The target is a helix-turn-helix transcriptional regulator from an Acidobacteriota bacterium.

Target sequence: MKHIQDYYAALLGEFEQVVLLSLLRLGNGTFGAAIRRDIQERIGRELPVSVVYVTLTRMEKKGFVKSYVGEPTKKRGGRRRRHYLIDTPGEHALGRSYRALRRMSEGLEDRLALL

Starting antibody Fv, numbered sequentially along each chain: VH: EVKLHQSGAELVNPGASVKISCKAPGYNISKFDLEWVKQRPGHGLEWIGEIDNENGETNYNEKFKDKATFTADTSSNTAYMQLSSLTSDDSAVYYCAKNEINYWGQGTTVTVSS VL: DIELTQSPSSMYASLGERVTITCKASQDIQKVHNWFQQKPGKSPKTLIYHRQYLGDGVPSRFSGSGSGQDYSLIISSLEFEDMGIYYCLQYSDDTYTFGGGTKLELK

Here is the predicted structure of the unmutated complex.
Amino acid sequence: MKHIQDYYAALLGEFEQVVLLSLLRLGNGTFGAAIRRDIQERIGRELPVSVVYVTLTRMEKKGFVKSYVGEPTKKRGGRRRRHYLIDTPGEHALGRSYRALRRMSEGLEDRLALL
Amino acid sequence: EVKLHQSGAELVNPGASVKISCKAPGYNISKFDLEWVKQRPGHGLEWIGEIDNENGETNYNEKFKDKATFTADTSSNTAYMQLSSLTSDDSAVYYCAKNEINYWGQGTTVTVSS
Amino acid sequence: DIELTQSPSSMYASLGERVTITCKASQDIQKVHNWFQQKPGKSPKTLIYHRQYLGDGVPSRFSGSGSGQDYSLIISSLEFEDMGIYYCLQYSDDTYTFGGGTKLELK
């Protein structure tokens, strides 16, 4: 087993997991506003625009996502968008976080359903 | 993973219209743009145009601006392309796609009878 | 309008061979370039998007390279399942332009 500090350094924060799940749902090449809208509709509350972009920027520095600037189009009034993709380290980190929570929840499903 | 699901094959008469649907099950279509693509047998791929499903803004390939019309119905969570004044040249497989043609629907075959 | 010219239009290759397919644009497209694979009766599948990123589930033997007007798809070691038709796409302007396709057949 790897050193416990290495394990915790590889874990995603809670909102990082939410953003990566939205990115997987929307597909690579999505953009921050789409991610924000998806999260808001699924969680049922408004998010500041900056929270999603700060999180994406932080994850890009960690190597979990990559981005590129798209070209302007007529339908966006000539404005450029920044597009995002999940990278392999991000997929692995998301998988680890998902499996860890699922394993810790084993045997508690009925009780969790009542909360 | 995004999956795009399109309506089934159409056999139609010349001069008629046809309406092809595109859905992303589990998604609100207003969350993404859609692109539409034509593929004729033995020919390559042609981009028809794109729509921002949130606000209805469209960008048509000039070749198709009088042939194709894009709409979206948020209440049924469905995007549409209507093709009008059909001729044999319109017999093709039509795809919806998203994220700058990164994800593809399964295709809808339109056959215009002679 | 930006034009894309794929080369070759068709080719034969042996299993394990390195295969290169090229796509030349009529102007600089700034790496805004995709590659697709299409097998008979199927919709296209994205292999490479934005010049360098692998599509979902695409094996690492596929790669994209190029800049400016000249782009390539590389299959480092051809597998039997790689037979099909390959298309390039650019979307660096207000329009999307496809290449004419390259049919890849087993020798």
């Amino acid at each position: 087993m790897k050193h416990i500090q290495d394990y915790y350094a590889a874990l995603l924060g809670e909102f990082e997991q939410v953003v990566l799940l939205s990115l997987l749902r929307l597909g690579n090449g999505t953009f921050g506003a789409a991610i924000r809208r998806d999260i808001q509709e699924r969680i049922g509350r408004e998010l500041p625009v900056s929270v999603v972009y700060v999180t994406l920027t932080r994850m890009e520095k960690k190597g979990f996502v990559k981005s590129y600037v798209g070209e302007p189009t007529k339908k966006r009034g000539g404005r450029r968008r920044r597009h995002y993709l999940i990278d392999t380290p991000g997929e692995h980190a998301l998988g680890r976080s998902y499996r860890a929570l699922r394993r810790m929840s084993e045997g508690l499903e009925d009780r969790l359903a009542l909360l | 993973e995004v999956k795009l699901h399109q309506s089934g094959a159409e056999l139609v008469n010349p001069g008629a219209s046809v309406k092809i649907s595109c859905k992303a099950p589990g998604y609100n279509i207003s969350k993404f743009d859609l692109e539409w693509v034509k593929q004729r047998p033995g020919h390559g791929l042609e981009w028809i145009g794109e729509i921002d499903n949130e606000n209805g803004e469209t960008n048509y390939n000039e070749k198709f601006k009088d042939k194709a019309t894009f709409t979206a119905d948020t209440s049924s969570n469905t995007a549409y392309m209507q093709l009008s004044s059909l001729t044999s040249d319109d017999s093709a497989v039509y795809y919806c796609a998203k994220n700058e043609i990164n994800y593809w629907g399964q295709g809808t075959t339109v056959t215009v009878s002679s | 309008d930006i034009e894309l010219t794929q080369s070759p239009s068709s080719m034969y290759a042996s299993l394990g061979e390195r295969v290169t397919i090229t796509c030349k644009a009529s102007q600089d497209i700034q790496k805004v370039h995709n590659w697709f694979q299409q097998k008979p009766g199927k919709s296209p599948k994205t292999l490479i998007y934005h010049r360098q990123y692998l599509g979902d589930g695409v094996p690492s033997r596929f790669s994209g390279s190029g800049s400016g007007q000249d782009y390539s798809l590389i299959i480092s070691s051809l597998e039997f399942e790689d037979m099909g038709i390959y298309y390039c796409l650019q979307y660096s302007d207000d329009t999307y332009t496809f290449g004419g396709g390259t049919k890849l057949e087993l020798k």

Every structure here is predicted, and every verdict on binding is computed from those structures rather than measured.

## Mutant 1

Q: Would heavy-chain D to N at position 33 and E to R at 50, with light-chain Y to R at 49, strengthen the grip? D33 and E50 form salt bridges with target K75, and D33 also with R81. Y49 lies against target N28, Y68 and L85.

A: No, the predicted grip is far weaker, with no reliable pose. Removing two acids and adding arginine beside a basic loop probably hurts, though the three effects cannot be separated.

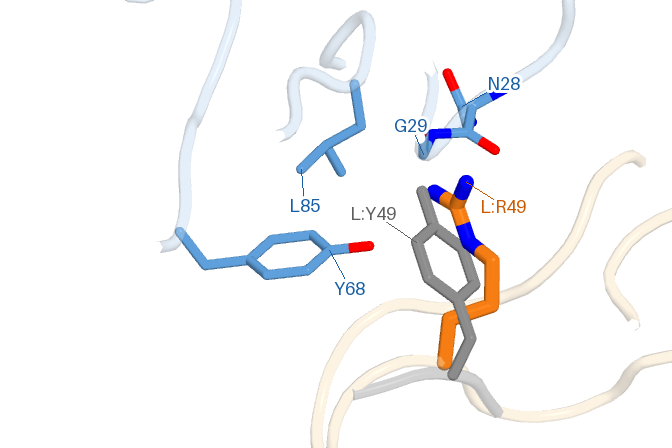
Light-chain Y to R at 49, overlaid on the earlier pose near target N28, Y68 and L85, with the old side chain gray, the new orange and target residues blue. Only one of the repeated predictions is pictured each time, with dashes for its possible hydrogen bonds; the text goes by what most predictions agree on, which may be fewer bonds.

## Mutant 2

Q: Do heavy-chain N to H at position 99, light-chain Q to R at 30 and light-chain Y to E at 53 improve complementarity? N99 hydrogen-bonds to the target backbone at L26, G27 and N28. Q30 grazes target E71, and Y53 rests on target Y68 and L85.

A: No, predicted binding worsens sharply, and the model cannot place the antibody confidently. Disrupted backbone bonds or a charge on a hydrophobic patch could each be responsible.

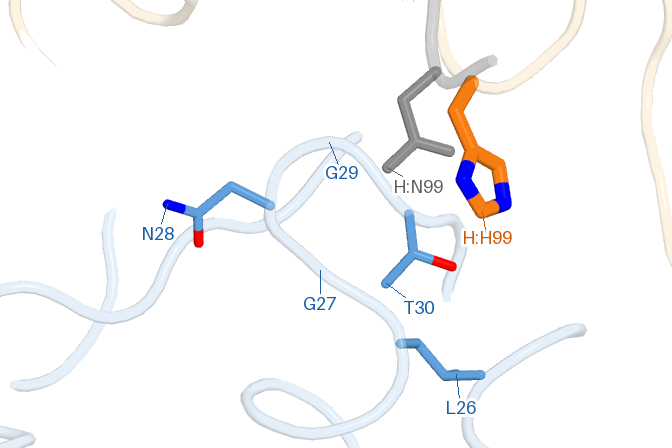
Heavy-chain N to H at 99, beside target L26 through T30.

## Mutant 3

Q: Can I order heavy-chain K to S at position 31 without worrying about losing binding? This CDR-H1 lysine only brushes target R37 and E41.

A: Yes, binding is predicted to improve, and this becomes the running best. S31 lightly touches target F31, A34 and R37. Heavy-chain N28 now packs against target E41, while heavy-chain V2 leaves target L26. A small, neutral residue may fit better beside the helix carrying R37.

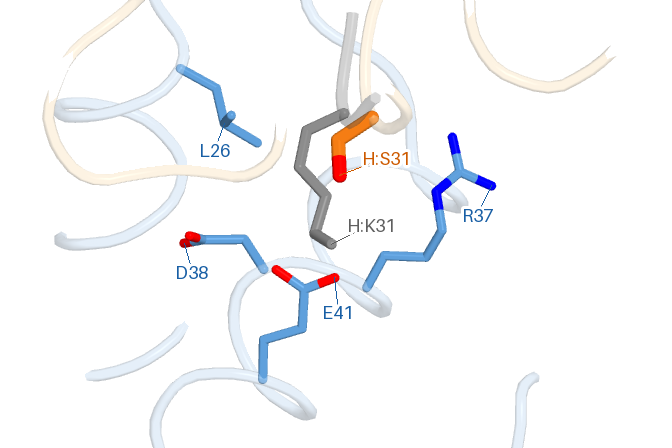
Heavy-chain K to S at 31, near target R37, D38 and E41.

## Mutant 4

Q: Would light-chain Y to F at position 53 tighten the hold? This CDR-L2 tyrosine covers Y68 and L85 on the target's strands.

A: No, predicted binding stays roughly where it was, so Y53 remains. F53 keeps both contacts and adds target K66, while light-chain Y49 loses its hydrogen bond to target N28. The hydroxyl seems dispensable.

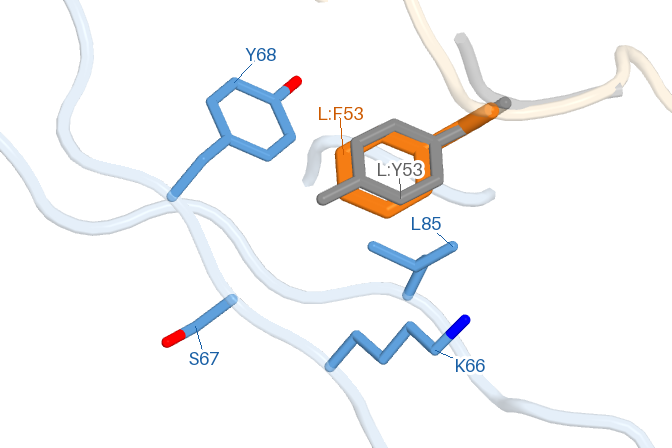
Light-chain Y to F at 53, with target K66, Y68 and L85.

## Mutant 5

Q: Does heavy-chain D to W at position 33 improve the fit? In the running best, this CDR-H1 aspartate forms salt bridges with target K75, R76 and R81.

A: No, computed binding worsens. W33 merely skims R81, and heavy-chain D52 loses its own salt bridge there. Bulk apparently cannot replace negative charge in this basic cluster.

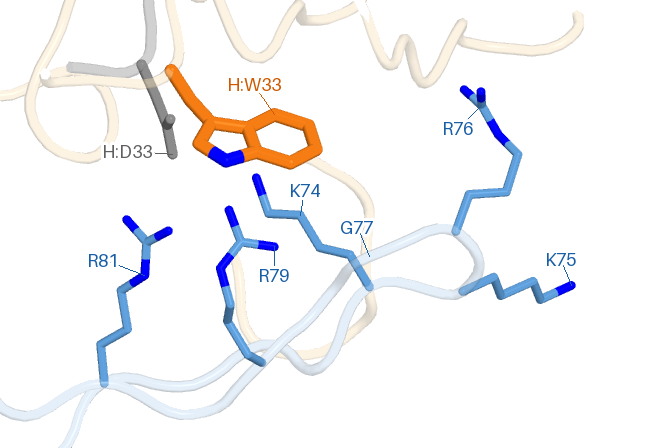
Heavy-chain D to W at 33, near target K75, R76 and R81.

## Mutant 6

Q: Is heavy-chain D to Y at position 33 safe to order? It replaces the same aspartate that pairs with target K75, R76 and R81.

A: No, the model expects binding to drop. Y33 packs against R76 and hydrogen-bonds to it, but heavy-chain E50 loses its salt bridge to K75. One polar contact seems a poor exchange for a network of charges.

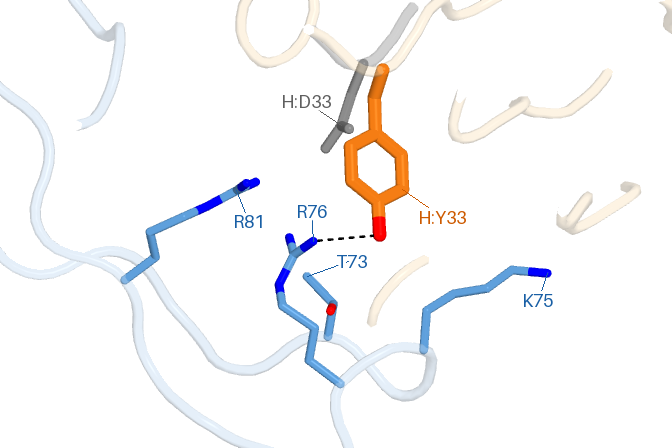
Heavy-chain D to Y at 33, near target K75, R76 and R81.

## Mutant 7

Q: Would heavy-chain N to D at position 55, E to G at 57 and Y to H at 103 strengthen the grip? N55 grazes target K75, and E57 leans on it. Y103 packs against target G27 and bonds to the backbone of N28.

A: No, the predicted grip weakens. D55 and G57 hardly reach K75, and H103 makes no lasting contact. Despite new contacts elsewhere, heavy-chain N99 loses its bonds to the target backbone, a plausible cause that no single substitution can be blamed for.

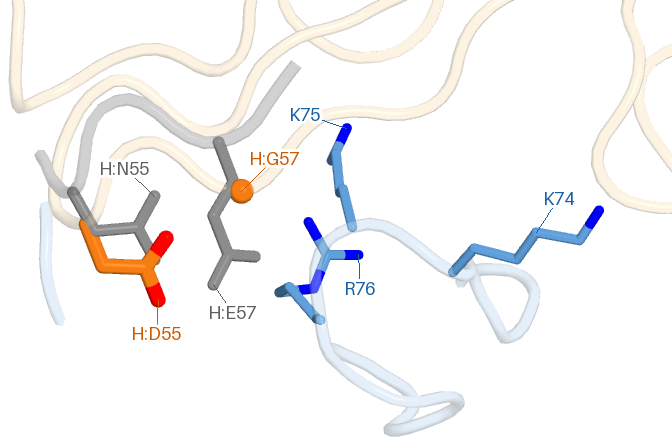
Heavy-chain E to G at 57 and N to D at 55, near target K74, K75 and R76.

## Mutant 8

Q: Does light-chain Y to N at position 53 improve complementarity? The tyrosine ring sits on target Y68 and L85.

A: No, predicted binding is far worse, and no trustworthy pose emerges. Since phenylalanine is tolerated, asparagine is probably too small and polar to cover this patch.

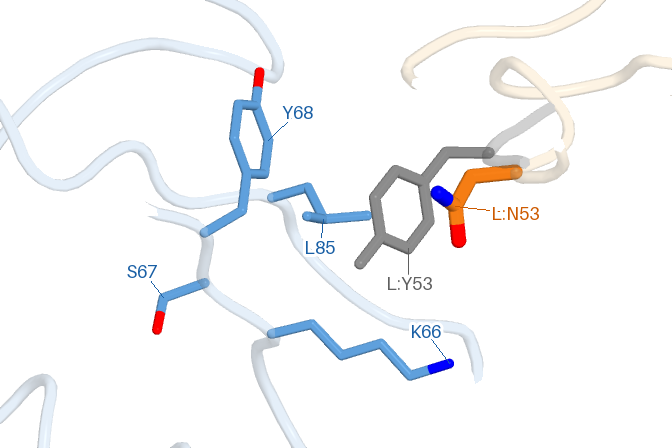
Light-chain Y to N at 53, overlaid on the earlier pose near target Y68 and L85.

## Mutant 9

Q: Can I order heavy-chain G to E at position 26, K to W at 98 and N to K at 99 without risking binding? G26 bonds through its backbone to target R42. K98 and N99 bond to the target backbone at L26, and N99 also at G27 and N28.

A: No, predicted binding drops steeply, leaving the pose uncertain. Larger side chains may crowd this close approach to the backbone, but the culprit is unclear.

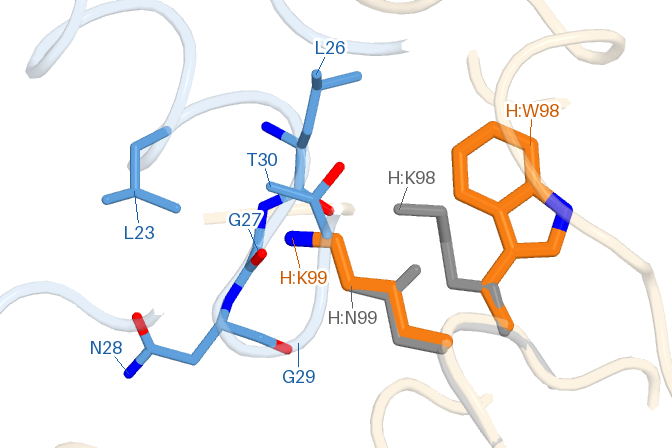
Heavy-chain N to K at 99 and K to W at 98, overlaid on the earlier pose near target L26 through T30.

## Mutant 10

Q: Would heavy-chain N to W at position 59 and K to L at 98, with light-chain D to T at 94, strengthen the hold? N59 brushes target K74, K98 bonds to the target's L26 backbone, and D94 contacts target T73 and K74.

A: No, modelled binding stays about level, and the running best stands. W59 packs against target K75 and R76, T94 meets K75, and L98 loses contact. Heavy-chain E50 and D52 gain salt bridges to R76 while heavy-chain D33 loses K75, so gains and losses may cancel.

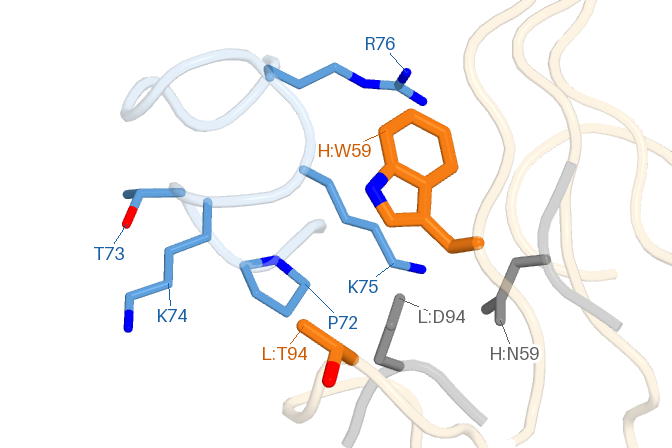
Light-chain D to T at 94 and heavy-chain N to W at 59, beside target T73 through R76.

## Mutant 11

Q: Does heavy-chain L to T at position 34 improve the fit? This CDR-H1 leucine has no consistent contact with the target.

A: Yes, predicted binding improves greatly, making this the running best. T34 has no consistent contact either, so contacts do not explain the gain. It might help position its neighbor, heavy-chain D33.

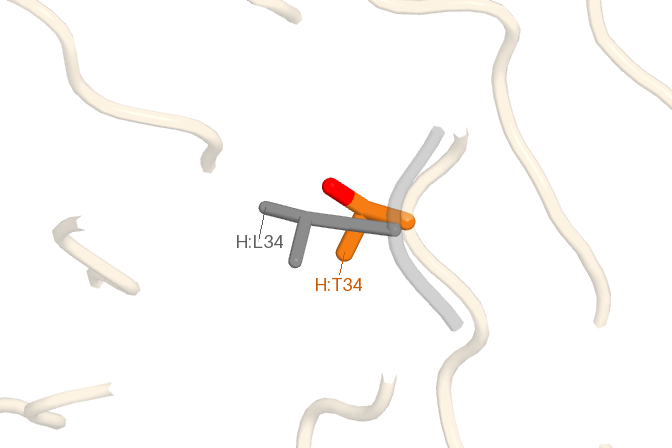
Heavy-chain L to T at 34, with no target residue close enough to draw.

## Mutant 12

Q: Are heavy-chain S to N at position 31, K to L at 98 and N to S at 99 safe to order? S31 now rests on target A34, while K98 and N99 hold the target backbone around L26.

A: No, predicted binding falls a long way, with no dependable pose. L98 appeared earlier in a tolerated combination, so suspicion falls more on the other two, especially the loss of N99's hydrogen-bonding amide.

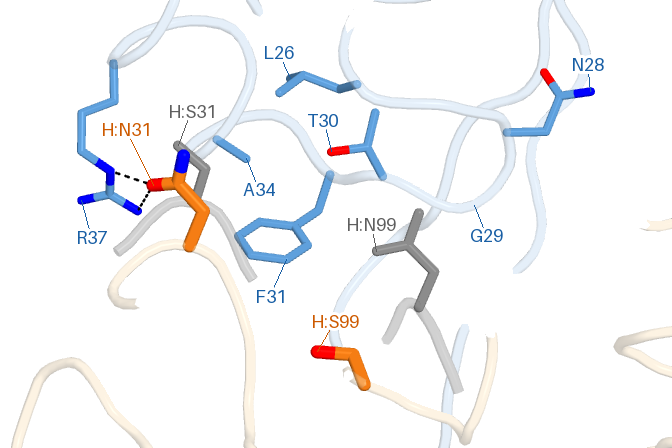
Heavy-chain S to N at 31 and N to S at 99, near target L26, N28, A34 and R37.

## Mutant 13

Q: Would heavy-chain E to P at position 100 strengthen the grip? This CDR-H3 glutamate hydrogen-bonds to target H83.

A: No, the computed grip is much weaker. P100 packs against target G29 and the pose shifts, costing heavy-chain D33 its salt bridge to target R76. Proline cannot make the old side-chain bond and may distort the loop.

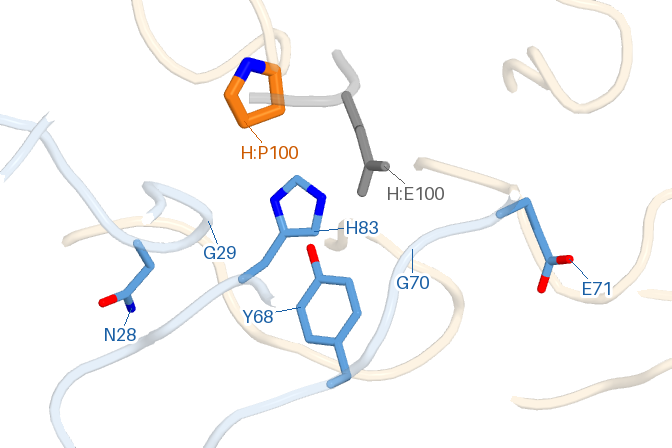
Heavy-chain E to P at 100, near target G29, E71 and H83.

## Mutant 14

Q: Does light-chain Y to R at position 53 improve complementarity? The tyrosine still lies across target Y68 and L85.

A: No, predicted binding worsens greatly. R53 forms a salt bridge with target D87 but abandons both packing partners. The new charge pair apparently cannot repay the lost aromatic cover.

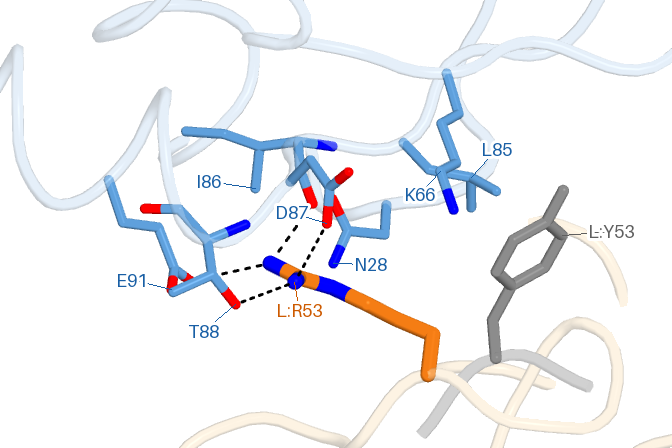
Light-chain Y to R at 53, near target K66, L85 and D87.

## Mutant 15

Q: Can I order heavy-chain Y to N at position 27 and Y to F at 103, with light-chain H to K at 33, without losing binding? Y27 packs against target R25 and L26, and Y103 touches target G27 and the N28 backbone. H33 makes no stable contact.

A: Yes, binding is expected to improve, giving a new running best. N27 bonds to the R25 backbone and keeps L26, while F103 keeps G27. K33 and light-chain R51 form salt bridges with target E71. That pairing may help, though no substitution is tested alone.

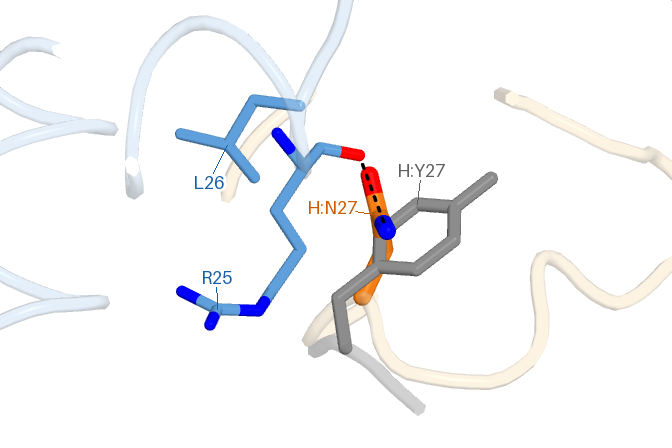
Heavy-chain Y to N at 27, beside target R25 and L26.

## What this target wants

The best design overall combines mutants 3, 11 and 15, and is predicted to bind far better than the start: VH: EVKLHQSGAELVNPGASVKISCKAPGNNISSFDTEWVKQRPGHGLEWIGEIDNENGETNYNEKFKDKATFTADTSSNTAYMQLSSLTSDDSAVYYCAKNEINFWGQGTTVTVSS VL: DIELTQSPSSMYASLGERVTITCKASQDIQKVKNWFQQKPGKSPKTLIYHRQYLGDGVPSRFSGSGSGQDYSLIISSLEFEDMGIYYCLQYSDDTYTFGGGTKLELK

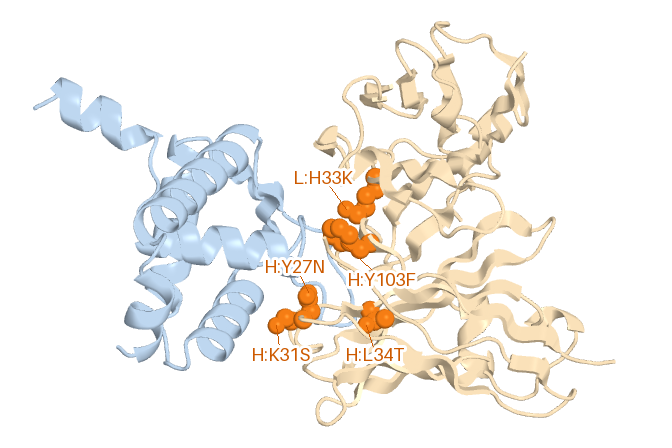
The final complex, with the target pale blue, the binder pale orange and changed side chains as orange spheres.

The predictions favor acids facing target K75, R76 and R81, above all heavy-chain D33, supported by E50 and D52. They favor an aromatic ring at light-chain 53 over target Y68 and L85, and a small serine at heavy-chain 31. Threonine at heavy-chain 34 brings a large, unexplained predicted gain.

Heavy-chain N99, which holds the target's L26 to N28 backbone, looks worth keeping, and positive charge near target E71 looks useful, though both inferences rest on combined substitutions. The predictions argue against aromatics at heavy-chain 33, proline at heavy-chain 100, and small polar or charged residues at light-chain 53.